Engineer: The target is a Clp ATPase C-terminal domain-containing protein from Pseudomonadota.

Target sequence: MGRDEFVRILNEPENALTKQYTALLQTEDIELVFEPEAIEEMARIAVEVNERTEEIGARRLHTVMERVLDELSFDASERVDGRFIVTAEYVRKQLLDIAEDQDLSRFIL

Starting minibinder: SEKEVKDLIDLLYNRLSKLAKGLSKAAREALENFKKIGDEMFEAVKKIEDPKEKDEAKDMLIANLILRAIMLAIAFKILKKKNQ

Structure prediction before any mutation:
Amino acid sequence: MGRDEFVRILNEPENALTKQYTALLQTEDIELVFEPEAIEEMARIAVEVNERTEEIGARRLHTVMERVLDELSFDASERVDGRFIVTAEYVRKQLLDIAEDQDLSRFIL
Amino acid sequence: SEKEVKDLIDLLYNRLSKLAKGLSKAAREALENFKKIGDEMFEAVKKIEDPKEKDEAKDMLIANLILRAIMLAIAFKILKKKNQ
């Protein structure tokens, strides 16, 4: 992969990513919608997790990401009009305390 | 360090692979594409000579990997719920 292709991928708009995953679920006849505010919230959380990783070390990044991925849940309450809607509220409920917890290092020792 | 990024890609791939278990071929192809792009971007970061630029690209890559992993995990968990 060349430098130009790397920069293009990093600058890929978040809407292009959501289209990719929306299309995936469409193959199973599921309508998935990401609210713009949810996309922004997920991006903030990704940055925050990365910043905490620099403070707490790479081994702890693995533990944080395992927790983030394990604690994600999606239930019927996120479904509206027969669609699955990812809202900013959902993202905050699921992920915010993990991203903001400055004491995550305690769970690694 | 550069080993930390590779370990993150492998960890995310392994966790997402568990979520993709039993899902369609399209879902597993999305997972393989996640890994492929992550590995290719990491190789590009390793080739950056200026240490400051390399560190900045590494931070951007890590944040991007986390974002992509979260979005893919949400998609996989929805697909798993449908199949239950």

Analyst: Every structure and effect on binding here is a computed estimate, and none is a measurement.

Engineer: Binder I70, in helix 3, rests against target M42, V68 and L95. Is I70→M predicted to be favourable?

Analyst: Yes, favourable, and it becomes the running best. Methionine keeps target M42 and V68, trading L95 for A46 and L72. Its longer, flexible chain probably fits this hydrophobic pocket better than branched isoleucine.

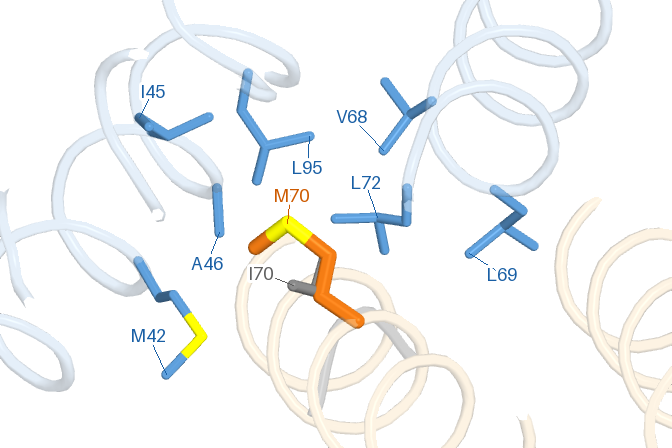
I70→M among target M42, A46, V68, L72 and L95, with the old side chain gray, the new one orange and target residues blue. Dashes in these pictures mark polar contacts in a single prediction; a bond that most other predictions lack is treated as absent in the text.

Engineer: Binder N33, in helix 2, has no steady target contact. Does N33→D raise, lower or preserve predicted binding?

Analyst: It preserves it, so the running best stands. Aspartate finds no partner either, which may be why the added charge matters little.

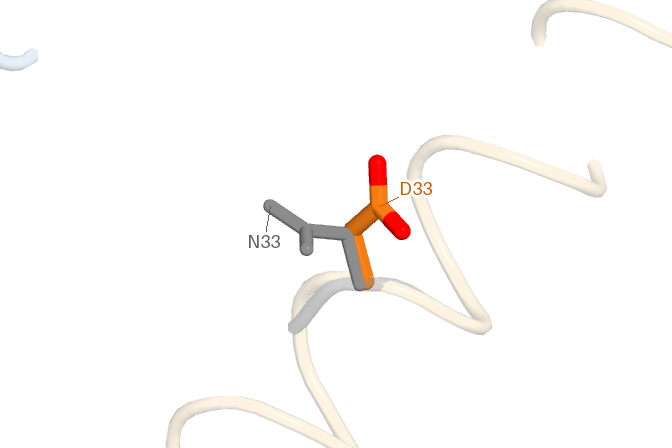
N33→D, with no target residue near enough to draw.

Engineer: Binder D59, in helix 3, sits near the like charge of target E54. Is D59→N deleterious in the model?

Analyst: No, it is neutral and is not kept. Asparagine only grazes target N50 and E54. Binder D55 now lies near target E54, so the repulsion may simply have moved.

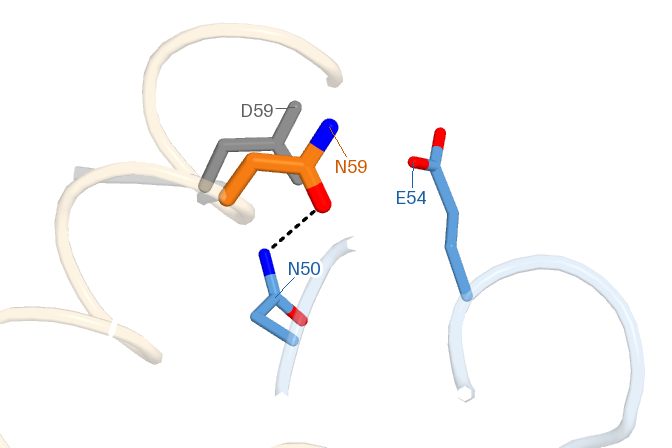
D59→N beside target N50 and E54.

Engineer: Take L12→G/A26→N/E53→K/M70→V. Binder L12, in helix 1, touches target M65, and A26 grazes target L24 and T27. Binder E53 forms a salt bridge with target R3, and M70 occupies its pocket. Is the predicted binder stronger or weaker?

Analyst: Much weaker, so we discard it. Binder N26 hydrogen-bonds to target T27, but G12 loses target M65, K53 puts a positive charge near target R3, and V70 reaches only target L95. Lost packing and repulsion could both contribute.

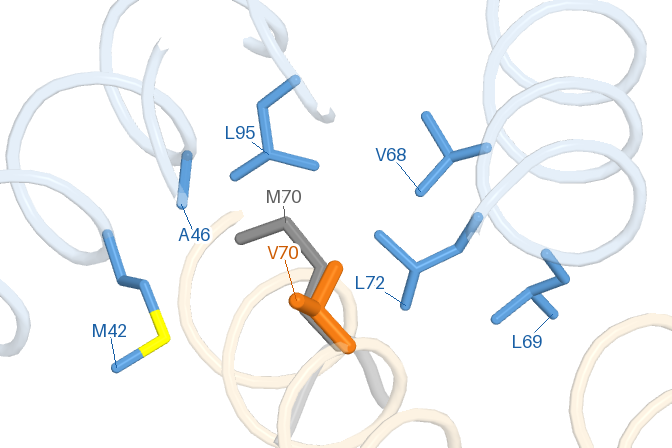
M70→V amid target M42, A46, V68, L72 and L95.

Engineer: In helix 1, binder L11 touches target H62. In helix 3, A63 skims target A46 and V47, while I78 meets target L25, I30, F74 and F84. With L11→F/A63→D/I78→L, would the modelled binder hold on more firmly?

Analyst: Yes, more firmly, and this is the new running best. Binder F11 spans target H62 and E66, D63 lies against target V47 and hydrogen-bonds to N50, and L78 keeps target F74 and F84. The broader ring and new hydrogen bond are plausible causes, though neither is isolated.

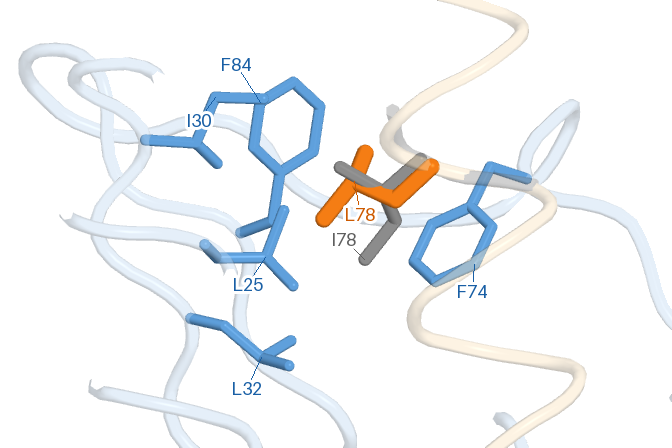
I78→L near target L25, I30, L32, F74 and F84.

Engineer: Binder E2 and K3, in helix 1, have no steady contacts. I37, in helix 2, brushes target I9, and I62, in helix 3, leans on target N50. Is E2→D/K3→Q/I37→E/I62→T a favourable change in the prediction?

Analyst: It is neutral, and we leave it. Binder D2, Q3 and E37 hold nothing steadily, while T62 still meets target N50. That polar neighbour apparently does not need a large hydrophobic partner here.

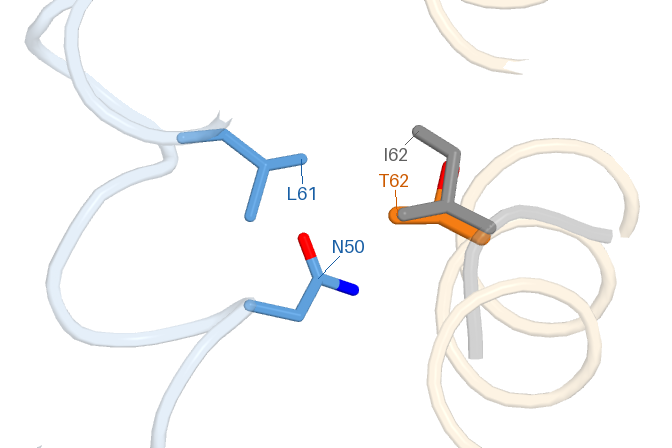
I62→T beside target N50 and L61.

Engineer: Binder L78 sits against target F74 and F84. What does the reversal L78→I do to predicted binding?

Analyst: It preserves it, and leucine stays. Isoleucine regains target L25 and I30 without a clear benefit. Either side chain seems to suit this patch, suggesting the earlier gain came from binder F11, D63 or both.

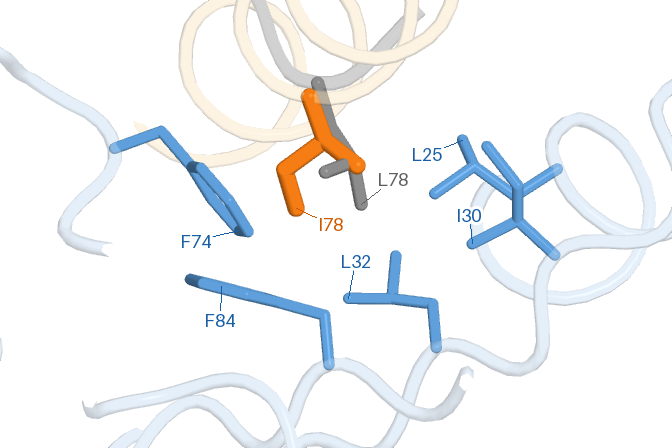
L78→I against target L25, I30, F74 and F84.

Engineer: Binder K80, late in helix 3, has no lasting target contact. Is K80→R expected to be deleterious?

Analyst: No, it is neutral and is not adopted. Arginine keeps the charge and likewise engages nothing, so there is probably little to gain or lose.

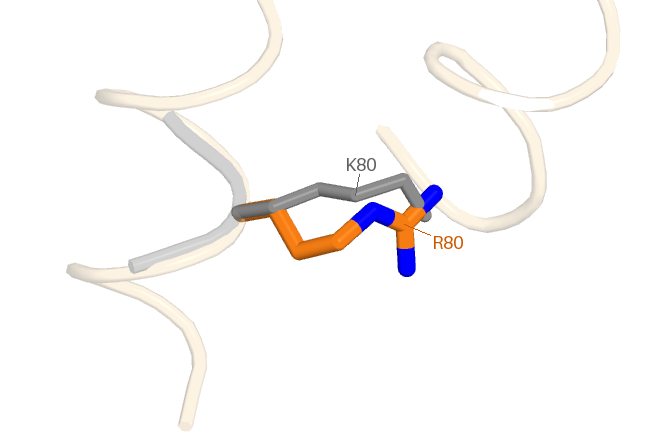
K80→R, with no target residue within drawing range.

Engineer: Binder R15, in helix 1, forms salt bridges with target E66 and D70. Binder M70 touches target M42 and V68, and neighbouring M71 contacts target L17, T18, Y21, F34 and M42. Does R15→H/M70→I/M71→W give a stronger or weaker modelled binder?

Analyst: A far weaker one, which we drop. Binder H15 hydrogen-bonds to target D70 but loses the salt bridges. Binder I70 keeps the same partners, though isoleucine fared worse there before, and W71 loses target L17 and T18. The rigid ring may fit poorly where methionine can bend, but the swaps cannot be separated.

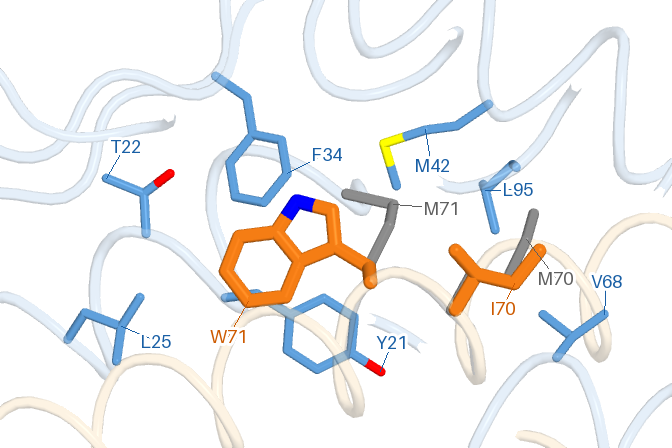
M71→W and M70→I near target Y21, F34, M42 and V68.

Engineer: Along helix 3, binder M60 touches target L10, M71 nestles by target Y21 and F34, and I74 meets target L72 and V86. Would M60→Y/M71→N/I74→H tighten the predicted hold?

Analyst: No, it is far looser, and the running best stands. The model cannot place this binder reliably, so there are no new contacts to read. Putting polar asparagine and histidine into hydrophobic sites is a likely cost, and tyrosine's bulk may add to it.

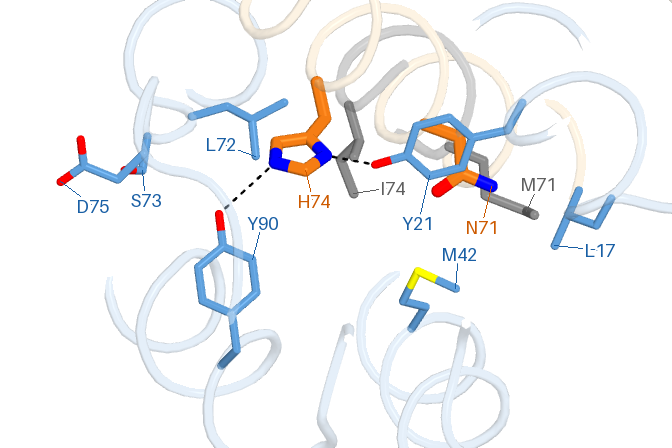
I74→H and M71→N with target L17, Y21, M42, L72 and Y90.

Engineer: Binder L12 contacts target M65. M41, in helix 2, covers target M1, F6, I9 and L10, and L72, in helix 3, rests on target Y21. Is L12→K/M41→Q/L72→K predicted to be favourable?

Analyst: No, strongly unfavourable, and it is discarded. No dependable pose emerges. Each swap puts a charged or polar group against a largely nonpolar surface, where shedding water is presumably costly.

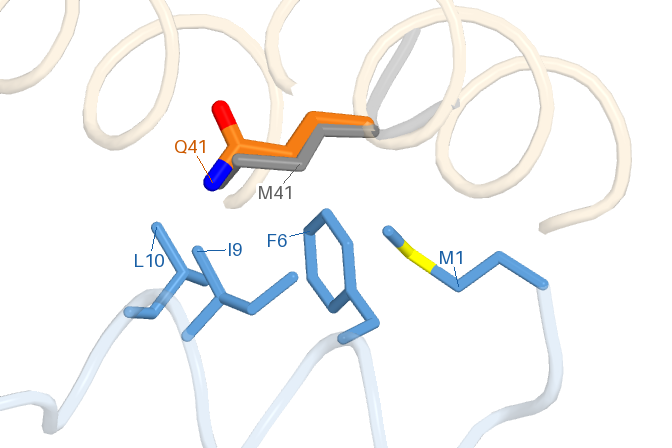
M41→Q by target M1, F6, I9 and L10, with the variant laid onto the earlier design's pose.

Engineer: Binder K3 and D55 have no steady partners, R15 pairs with target E66 and D70, and L78 touches target F74 and F84. Does K3→Q/R15→K/D55→E/L78→I raise, lower or preserve computed binding?

Analyst: It preserves it, and nothing carries forward. Binder K15 keeps the salt bridge to target E66 alone, E55 approaches the like charge of target E54, and I78 adds target L25 and I30. Binder Q3 stays unengaged. Keeping a positive charge at binder position 15 may be enough.

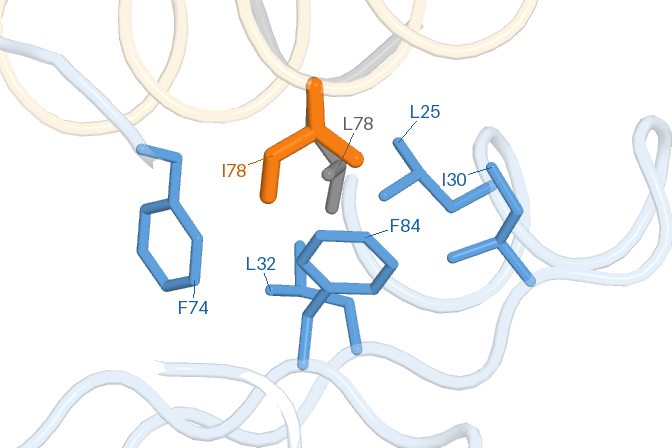
L78→I alongside target L25, I30, L32, F74 and F84.

Engineer: In helix 1, binder L8 touches target L61 and L19 has no steady contact. A44, in helix 2, meets target F6, and N64, in helix 3, meets target L10. Is L8→F/L19→I/A44→E/N64→Y deleterious in the prediction?

Analyst: No, it is advantageous and becomes the running best. Binder F8 spreads over target L61, H62 and M65, and Y64 over target I9, L10 and L17. Binder E44 keeps target F6, I19 grazes target L69, and R68 gains a hydrogen bond to target Y21. The rings probably bury more hydrophobic surface, though the credit belongs to the set.

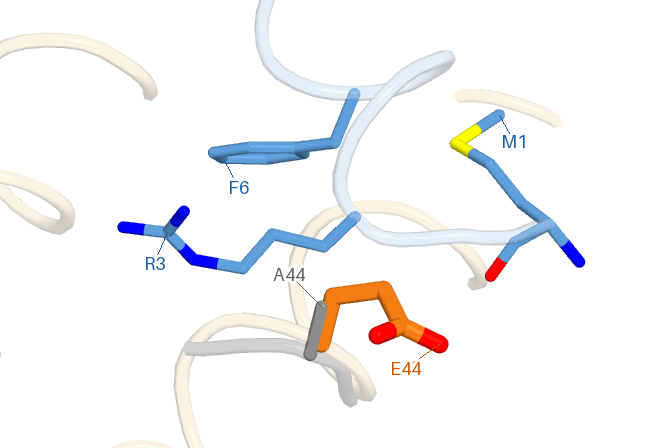
A44→E near target M1, R3 and F6.

Engineer: Binder F11 lies on target H62 and E66, R15 pairs with target E66 and D70, and E53 with target R3. A75, in helix 3, skims target Y21, L25 and L32. Is F11→Y/R15→K/E53→Q/A75→F expected to bind more strongly or more weakly?

Analyst: More weakly, so it is not kept. Binder Y11 adds hydrogen bonds to target H62 and E66, K15 keeps both salt bridges, and F75 meets target L24 and L25. However, binder Q53 loses target R3, and A27 and F76 lose target L24. The missing salt bridge or crowding by the new ring may outweigh the gains.

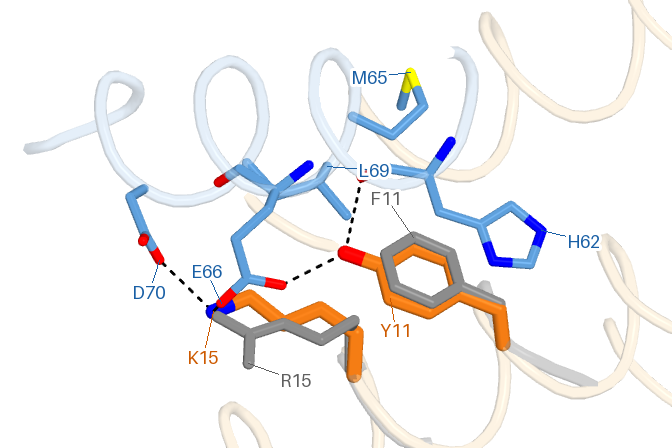
R15→K and F11→Y beside target H62, M65, E66, L69 and D70.

Engineer: Binder E4, in helix 1, touches target A58, L72 rests on target Y21, and L78 meets target F74, V80 and F84. With E4→H/L72→R/L78→H, would the modelled grip be firmer?

Analyst: No, much less firm, and we discard it. Binder H4 loses its contact, R72 still meets target Y21, and H78 keeps only target F84. Binder K81 also loses its hydrogen bonds to the backbone of the target loop at D75 and A76. Polar replacements for the leucines probably unsettle this end of the interface.

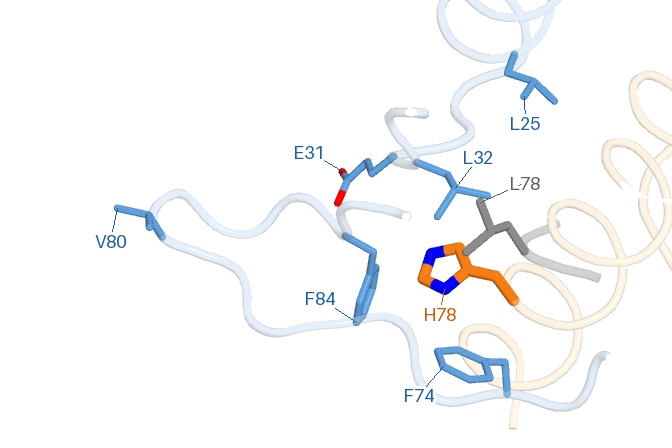
L78→H near target L25, L32, F74, V80 and F84.

Engineer: In helix 2, binder E29 and E40 only brush target Q20 and M1, respectively. L79, in helix 3, contacts target L24, L25 and E28. Is E29→D/E40→Q/L79→Y favourable in the model?

Analyst: No, unfavourable, and the running best stands. Binder Y79 keeps the same partners, Q40 still brushes target M1, and D29 has no steady contact. Small gains and losses appear elsewhere, but the contacts do not clearly explain the decline.

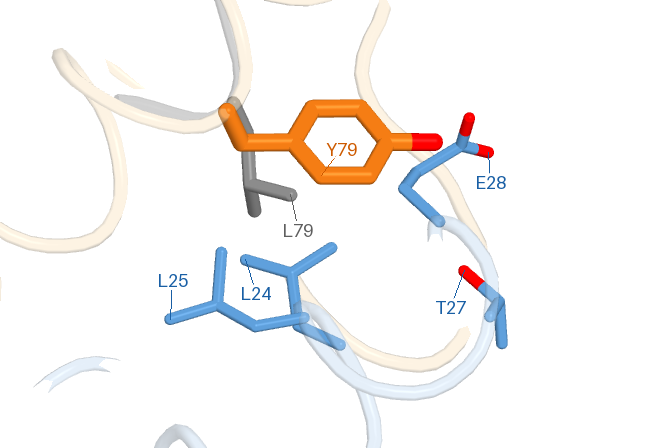
L79→Y against target L24, L25, T27 and E28.

Engineer: Which design is best overall?

Analyst: The one carrying L8→F/L11→F/L19→I/A44→E/A63→D/N64→Y/I70→M/I78→L. It is predicted to bind far better than the start, with a confidently modelled interface.

Its sequence: SEKEVKDFIDFLYNRLSKIAKGLSKAAREALENFKKIGDEMFEEVKKIEDPKEKDEAKDMLIDYLILRAMMLAIAFKLLKKKNQ

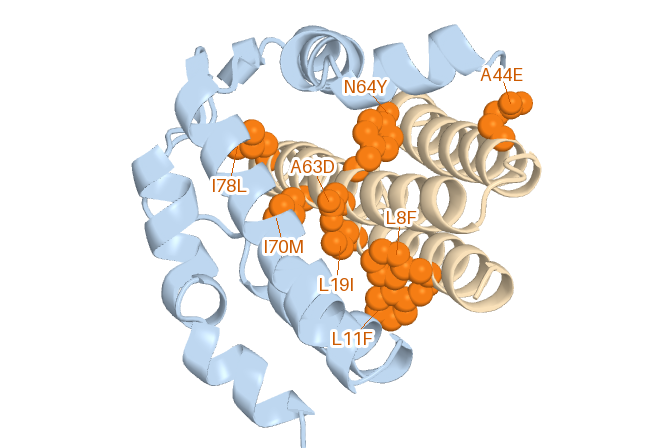
The final complex, with the target pale blue, the binder pale orange and side chains that differ from the start as orange spheres.

Engineer: What does this target want from a binder?

Analyst: The predictions favour a hydrophobic face centred on binder helix 3. That means flexible methionines at 70 and 71 around target M42, aliphatic side chains at 72, 74 and 79, and leucine or isoleucine at 78 against target F74 and F84. Binder M41 and Y64 cover the patch around target I9 and L10, while F8, F11 and L12 cover the target helix from L61 to E66.

Among polar contacts, they favour a positive binder residue at 15 facing target E66 and D70, glutamate at 53 facing target R3, and aspartate at 63 by target N50. Most of these preferences are inferred from grouped swaps, although methionine at 70 has support on its own.

They argue against polar or charged replacements at the binder's hydrophobic contacts, shrinking 12 or 70, and placing a positive charge by target R3. Added bulk depends on location: rings at binder 8, 11 and 64 accompany predicted gains, while rings at 71, 75 and 79 accompany predicted losses.